# A helical minibinder against a cupin domain

The starting design was a 65-residue minibinder, two helices joined by a loop, modelled against a cupin type-1 domain-containing protein from an Acidobacteriota bacterium. Nothing was assayed, so the structures and all effects on binding are model predictions.

Target sequence: MVVGVCNVAVFGQRTTGGAGTVIRRQAPTDKAVDFSQSDLNAEFQEMATKKIATVRLLEGGAYNVNIRRLEGAETALVHGKKTDVWVVREGEGTLVTGGELVDPRKGAEEGDASGSSIRGGQSRPIKVGDVVFIPAGVPHGVREVKGHIVFLNIRFDTK

Starting binder: GPTPAQRREIERRLRKVRAAQQKFIRTFLKKIEPNEGRVTGSQEAYFDQTNAKFNAARYQLLALL

On the binder's helix 1, Phe24 lay against target Glu59 and Gly61, Phe28 covered target Ile23, Arg25 and Gln26, and Ile32 also met Ile23. The loop followed a target strand, with binder Gly37 hydrogen-bonded backbone to backbone with Ile23. Helix 2 ran from target Thr21 past Gly61 to Glu109 and Asp157. Each trial mutated the best design so far, the template, and its mutations were kept only if the variant ranked higher.

## Helix 2 and the connecting loop

Trial 1 set F47L against the template, and the predicted advantage went to the template. Binder Phe47, on helix 2, had rested against target Ile23 and Glu59, whereas leucine only grazed Ile23. Binder Phe24 also left target Gly61, though Arg38 reached target Ile52. The smaller side chain probably could not span the surface the ring had covered.

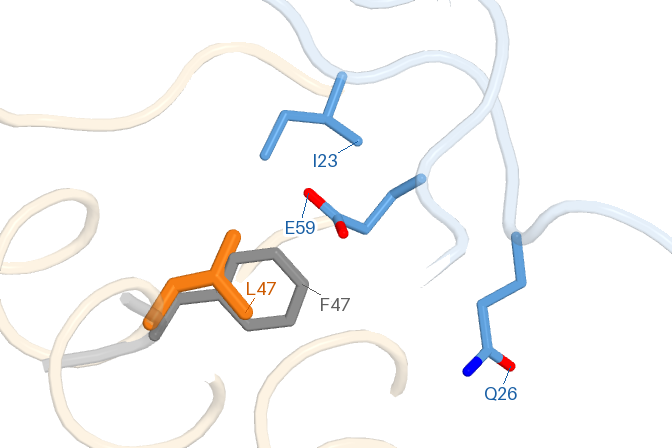
F47L near target Ile23, Gln26 and Glu59, with the old side chain gray, the new one orange and target residues blue. These views use one predicted model apiece and draw its polar contacts as dashes; only those that persist from model to model count as bonds in the text.

For trial 2, E44D, the predicted call was much worse. Binder Glu44, early in helix 2, had touched and hydrogen-bonded to target Thr21. Aspartate keeps the charge with a shorter reach, but the variant could not be placed reliably on the target, so its contacts offered no explanation.

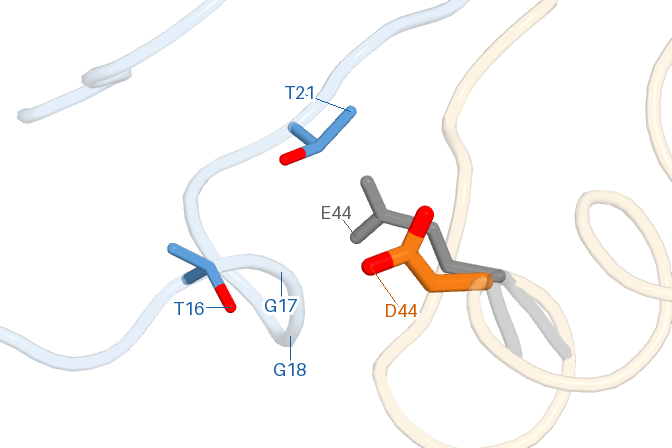
E44D laid onto the earlier design's pose, with target Thr16, Gly17, Gly18 and Thr21.

In trial 3, R18H, E36D and R38V together had essentially no predicted effect on binding. Binder position 18, on helix 1, made no lasting contact either way, and loop positions 36 and 38 still only brushed the target strand. Binder Val39 gained target Ile23 while Glu44 let go of target Thr21, suggesting that this hydrogen bond was dispensable.

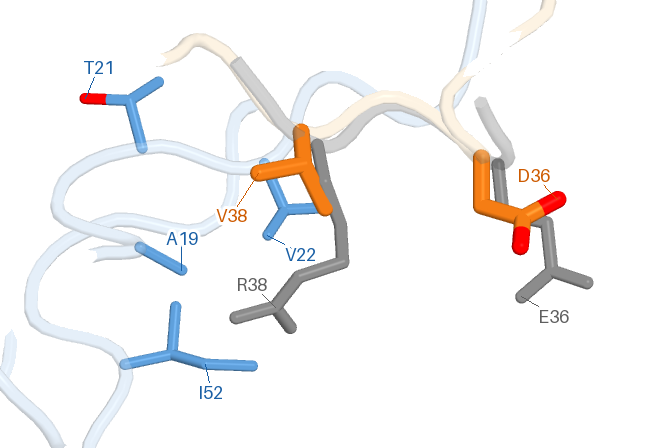
R38V and E36D beside target Ala19, Thr21, Val22 and Ile52.

The binder carrying R58T, in trial 4, was predicted to fall far short of the template. Binder Arg58, on helix 2, had formed a salt bridge with target Asp157, and without it the model found no dependable placement. Threonine is short, neutral and a mediocre helix former, so both the ion pair and the helix may have suffered.

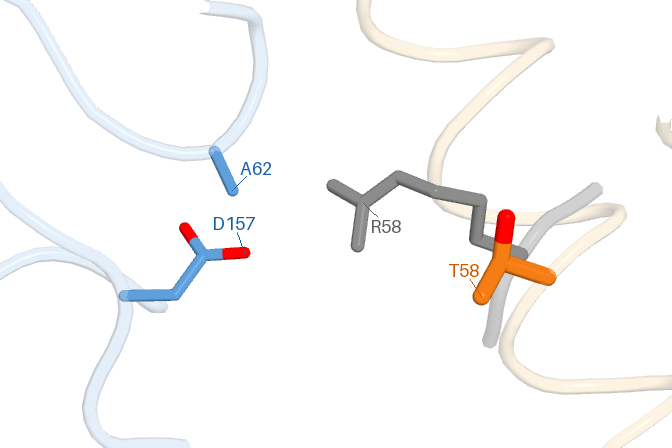
R58T with target Ala62 and Asp157.

Against the target, the Y59R form of trial 5 was predicted to perform better than the template. Binder Tyr59 had leaned on target Lys81 and Asp157 and hydrogen-bonded to the latter. Arginine kept the Lys81 contact and formed salt bridges with target Glu109 and Asp157. Pairing with these acids apparently outweighed the nearby positive charge of target Lys82. Y59R entered the template.

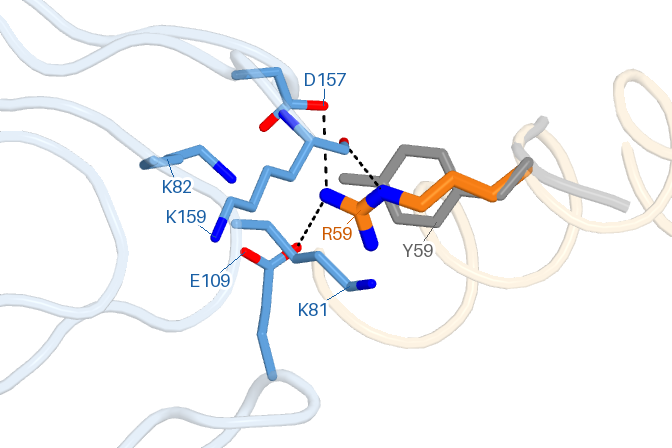
Y59R among target Lys81, Lys82, Glu109, Asp157 and Lys159.

## The middle of the interface and the adjoining strand

Trial 6 compared R13L, V39I and N51Q with the template, which held a large predicted advantage. Binder position 13 stayed clear of the target, and Ile39 kept valine's packing and backbone bond with target Thr21. On helix 2, Asn51 had nestled against target Gly61 and bonded to its backbone, but the longer glutamine bonded to target Glu59 instead. Binder Phe24, Phe28 and Glu44 each lost some packing, while Glu36 and Arg38 picked up target Lys50. N51Q was a plausible culprit, though it was not isolated.

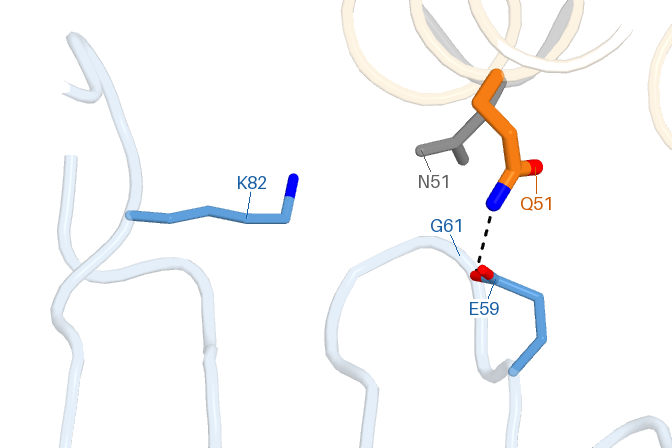
N51Q with target Glu59, Gly61 and Lys82.

For F28D, L29N and F47Y in trial 7, the computed verdict was much worse. Binder Tyr47 preserved phenylalanine's contacts with target Ile23 and Glu59, and position 29 had no persistent contact before or after. Asp28, however, kept none of the ring's packing against target Ile23, Arg25 and Gln26, making it the most visible suspect.

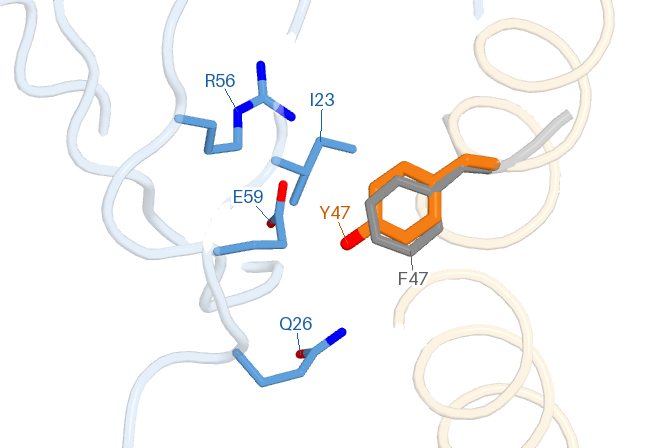
F47Y with target Ile23, Gln26, Arg56 and Glu59.

Trial 8 combined F28A, F47L and N51F, with a strongly unfavorable predicted effect. No reliable complex emerged. The binder had given up both rings that met target Ile23, and a bulky group unable to hydrogen-bond had replaced the amide facing target Gly61. Their separate costs could not be read.

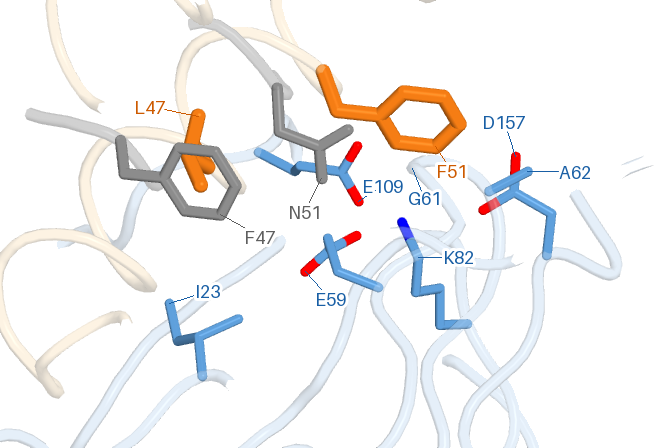
N51F and F47L laid onto the earlier design's pose, with target residues including Ile23, Glu59 and Gly61.

With A45R, N51Q and R59Y, the binder of trial 9 was expected to underperform the template by a wide margin. Binder position 45 stayed out of contact. Gln51 still touched target Gly61 but again traded the backbone hydrogen bond for one to target Glu59. Tyr59 recovered its original contacts at the expense of the salt bridges, and binder Asn55 gained packing against target Glu109. Undoing trial 5 presumably cost something, and N51Q may have added to it.

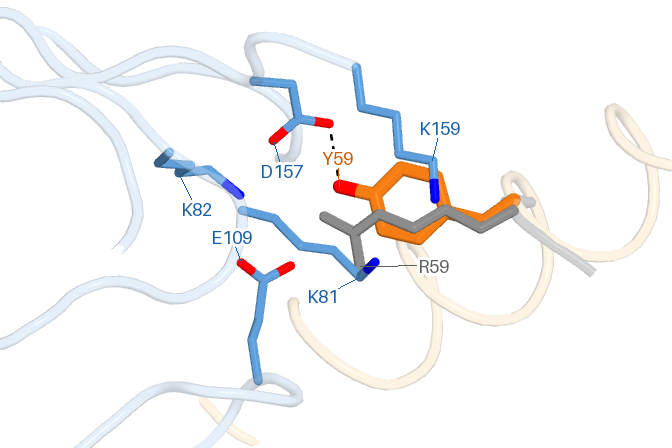
R59Y among target Lys81, Lys82, Glu109, Asp157 and Lys159.

The R38V form in trial 10 was modelled to bind on a par with the template. Either side chain merely skimmed target Thr21 and Val22. As in trial 3, binder Val39 gained target Ile23 and Glu44 lost target Thr21, so R38V alone could produce that exchange. The arginine seemed to contribute little.

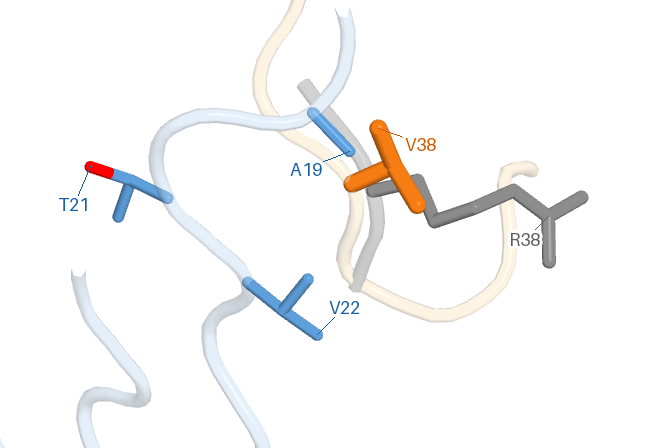
R38V beside target Ala19, Thr21 and Val22.

Trial 11 matched F28D alone against the template, and the prediction heavily favored the template. Asp28 again made no sustained contact, and the binder shifted. Its Phe24 left target Glu59 and Gly61, and its Ile32 left target Ile23. Binder Glu36 paired with target Lys50 but also approached the like-charged target Glu46. A small, charged side chain probably suited the hydrophobic surroundings of Ile23 poorly, and this mutation could by itself account for a loss like that of trial 7.

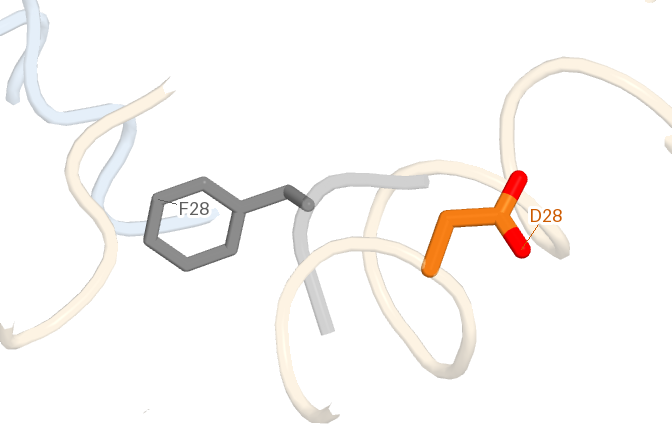
F28D with the old binder laid onto the new pose, where no target residue is close enough to be drawn.

For F28H, R38M and E44D in trial 12, the predicted call was much better. Binder His28 only grazed target Ile23, but Met38 settled against target Gly20 and Val22, a good match for a flexible, nonpolar side chain. Asp44 met target Gly18 in place of Thr21. Binder Gln22 gained hydrogen bonds to target Gln26 and the backbone of Gly60, while binder Phe24 lost its packing and Phe47 left target Ile23.

All three mutations entered the template, and none could be credited alone. Helix 1 seemed to have reseated, with binder Ile25 now against target Gln26, Glu59 and Gly60, and Leu29 covering the patch once held by Phe28. E44D had fared badly alone, so its effect evidently depended on context.

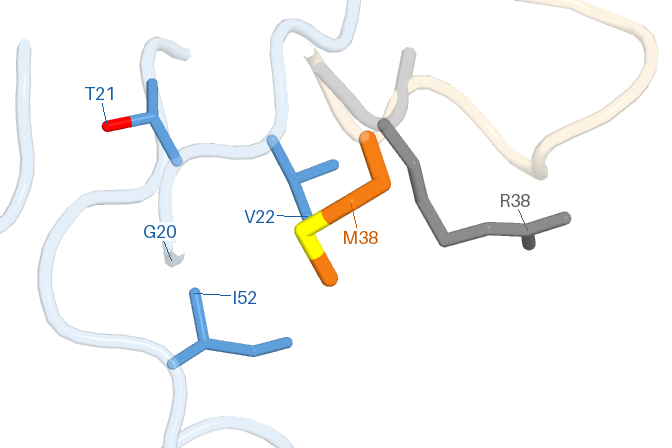
R38M with target Gly20, Thr21, Val22 and Ile52.

## Helix 1 and the rim of the interface

In trial 13, I25N, G37S and G41S had a severely unfavorable predicted effect, and the model could not dock the variant with confidence. Asparagine put a polar group where binder Ile25 had packed. Binder Gly37 had bonded to the backbone of target Ile23 and Gly41 had lightly touched target Ala19, so serines might have crowded or reshaped the loop's approach. The causes could not be separated.

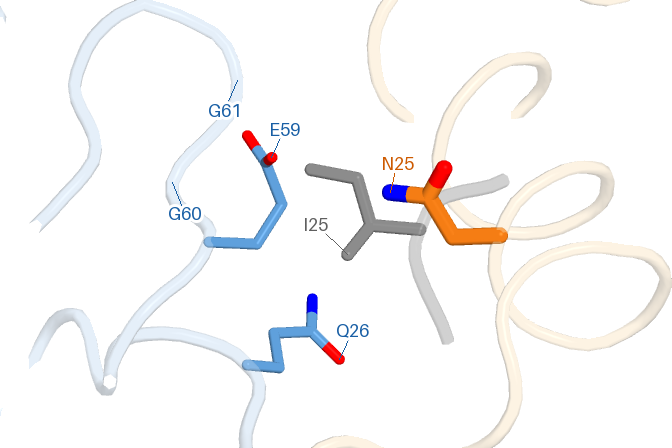
I25N laid onto the earlier design's pose, with target Gln26, Glu59, Gly60 and Gly61.

Carrying Q49G, the binder of trial 14 roughly matched the template in predicted binding. This helix 2 position only brushed target Ala108, with or without a side chain. Binder Gln22 lost its bond to target Gly60 and Asp44 lost target Gly18, so neither contact appeared essential.

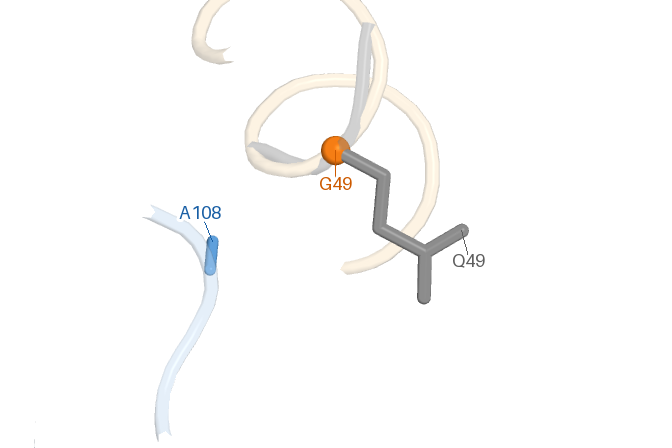
Q49G beside target Ala108.

The V17L, D44E and Q49K form of trial 15 was computed to perform about as well as the template. Binder position 17 remained out of contact, and Lys49 stayed marginal at target Ala108. The longer Glu44 reached target Gly17 and Gly18 and bonded to the latter's backbone, while the backbone of binder Arg26 bonded to target Gln26. Possibly offsetting this, binder Gln22, Ala52 and Arg59 lost contacts with target Gly60, Ala108 and Lys159, respectively.

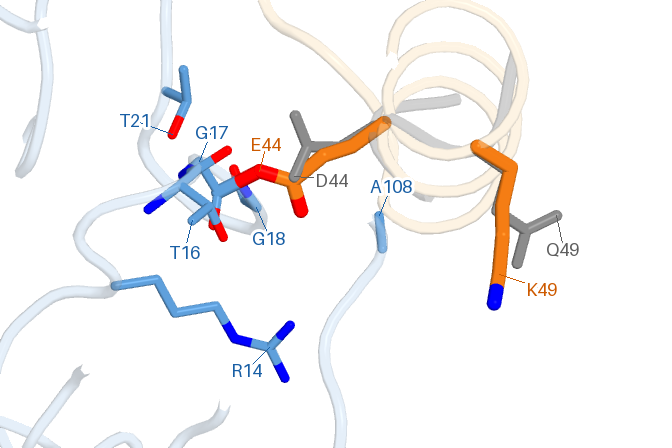
D44E and Q49K with target residues including Gly17, Gly18, Thr21 and Ala108.

Trial 16 weighed R26L, L29Y and T40V against the template, whose predicted advantage was large. Binder position 26 stayed at the fringe of target Gln26. Leu29 had covered target Ile23, Arg25 and Gln26, but the bulkier tyrosine kept only Ile23. Binder Val40 newly reached target Val22, while Met38 lost its packing and Gly37 its backbone bond. Either Tyr29 or Val40 might have pried the loop from the strand.

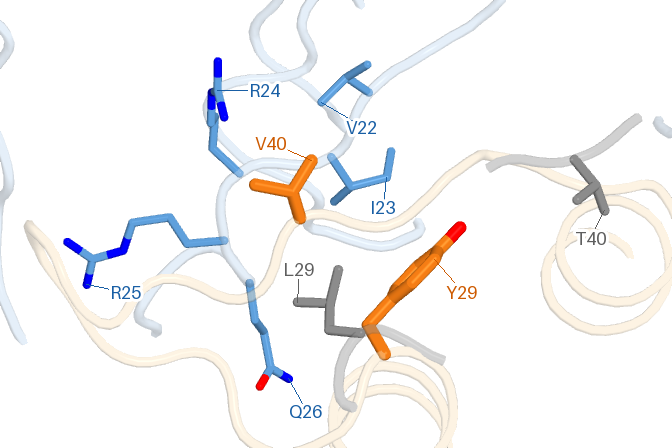
L29Y and T40V along target Val22, Ile23, Arg24, Arg25 and Gln26.

For I25S in trial 17, the modelled verdict was far worse. Binder Ile25 had sat against target Gln26, Glu59 and Gly60, whereas serine scarcely reached Gln26 and Glu59. Binder Gln22 lost its hydrogen bonds to target Gln26 and Gly60, and Asp44 left target Gly18. Isoleucine's nonpolar bulk probably held this part of helix 1 in place.

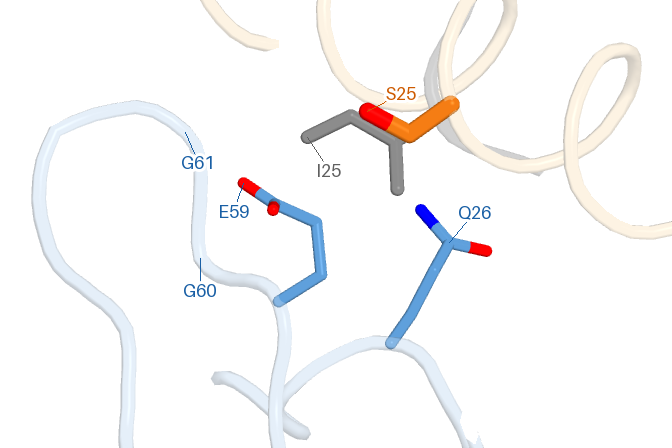
I25S with target Gln26, Glu59, Gly60 and Gly61.

In trial 18, I25H, R26S and M38H were strongly unfavorable for predicted binding. Binder His25 touched the same target residues as isoleucine, yet Gln22 again lost hydrogen bonds to target Gln26 and Gly60. Ser26 remained peripheral, and His38 kept target Val22 but exchanged Gly20 for Ile52. Shape and polarity at position 25 may matter as much as size, although that mutation was not isolated.

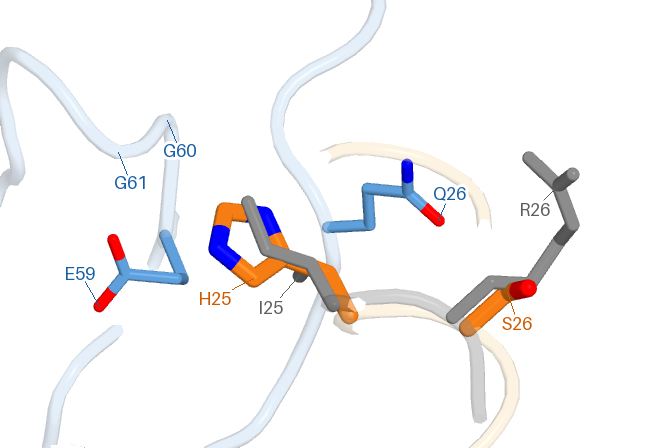
I25H and R26S with target Gln26, Glu59, Gly60 and Gly61.

## The complex as a whole

The best design was the template from trial 12, carrying F28H, R38M, E44D and Y59R. It was predicted to bind far better than the start, with a confidently modelled interface.

Final binder: GPTPAQRREIERRLRKVRAAQQKFIRTHLKKIEPNEGMVTGSQDAYFDQTNAKFNAARRQLLALL

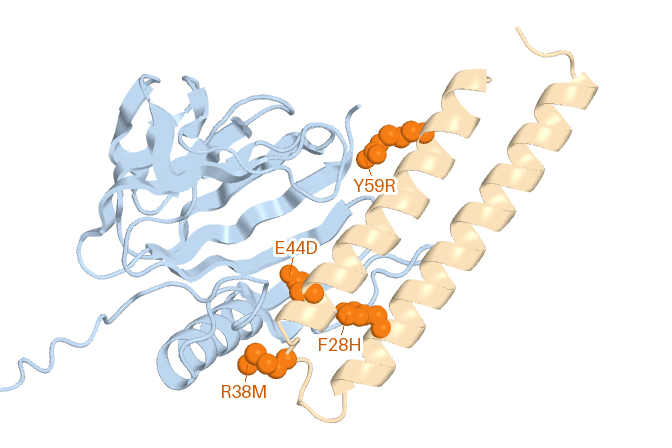
The final complex, target pale blue and binder pale orange, with side chains that differ from the start as orange spheres.

The predictions favored arginines at binder positions 58 and 59, facing target Asp157 and, for Arg59, Glu109. They favored asparagine at 51, bonding to the backbone of target Gly61 alongside Asn55, and phenylalanine over leucine at 47. On helix 1, aliphatic Ile25, Leu29 and Ile32 covered the target from Ile23 to Gln26 and across to Gly60, with Gln22 adding hydrogen bonds. In the loop, Gly37 and Val39 paired with the target strand, and nonpolar Met38 lay over Gly20 and Val22.

They argued against threonine at binder position 58, aspartate at 28 and small polar residues at 25. Less certainly, because the mutations came in groups, they disfavored larger residues at 29 and 51 and replacement of the loop's Gly37. Binder position 49 was permissive, while the better acid at 44 depended on the rest of the design.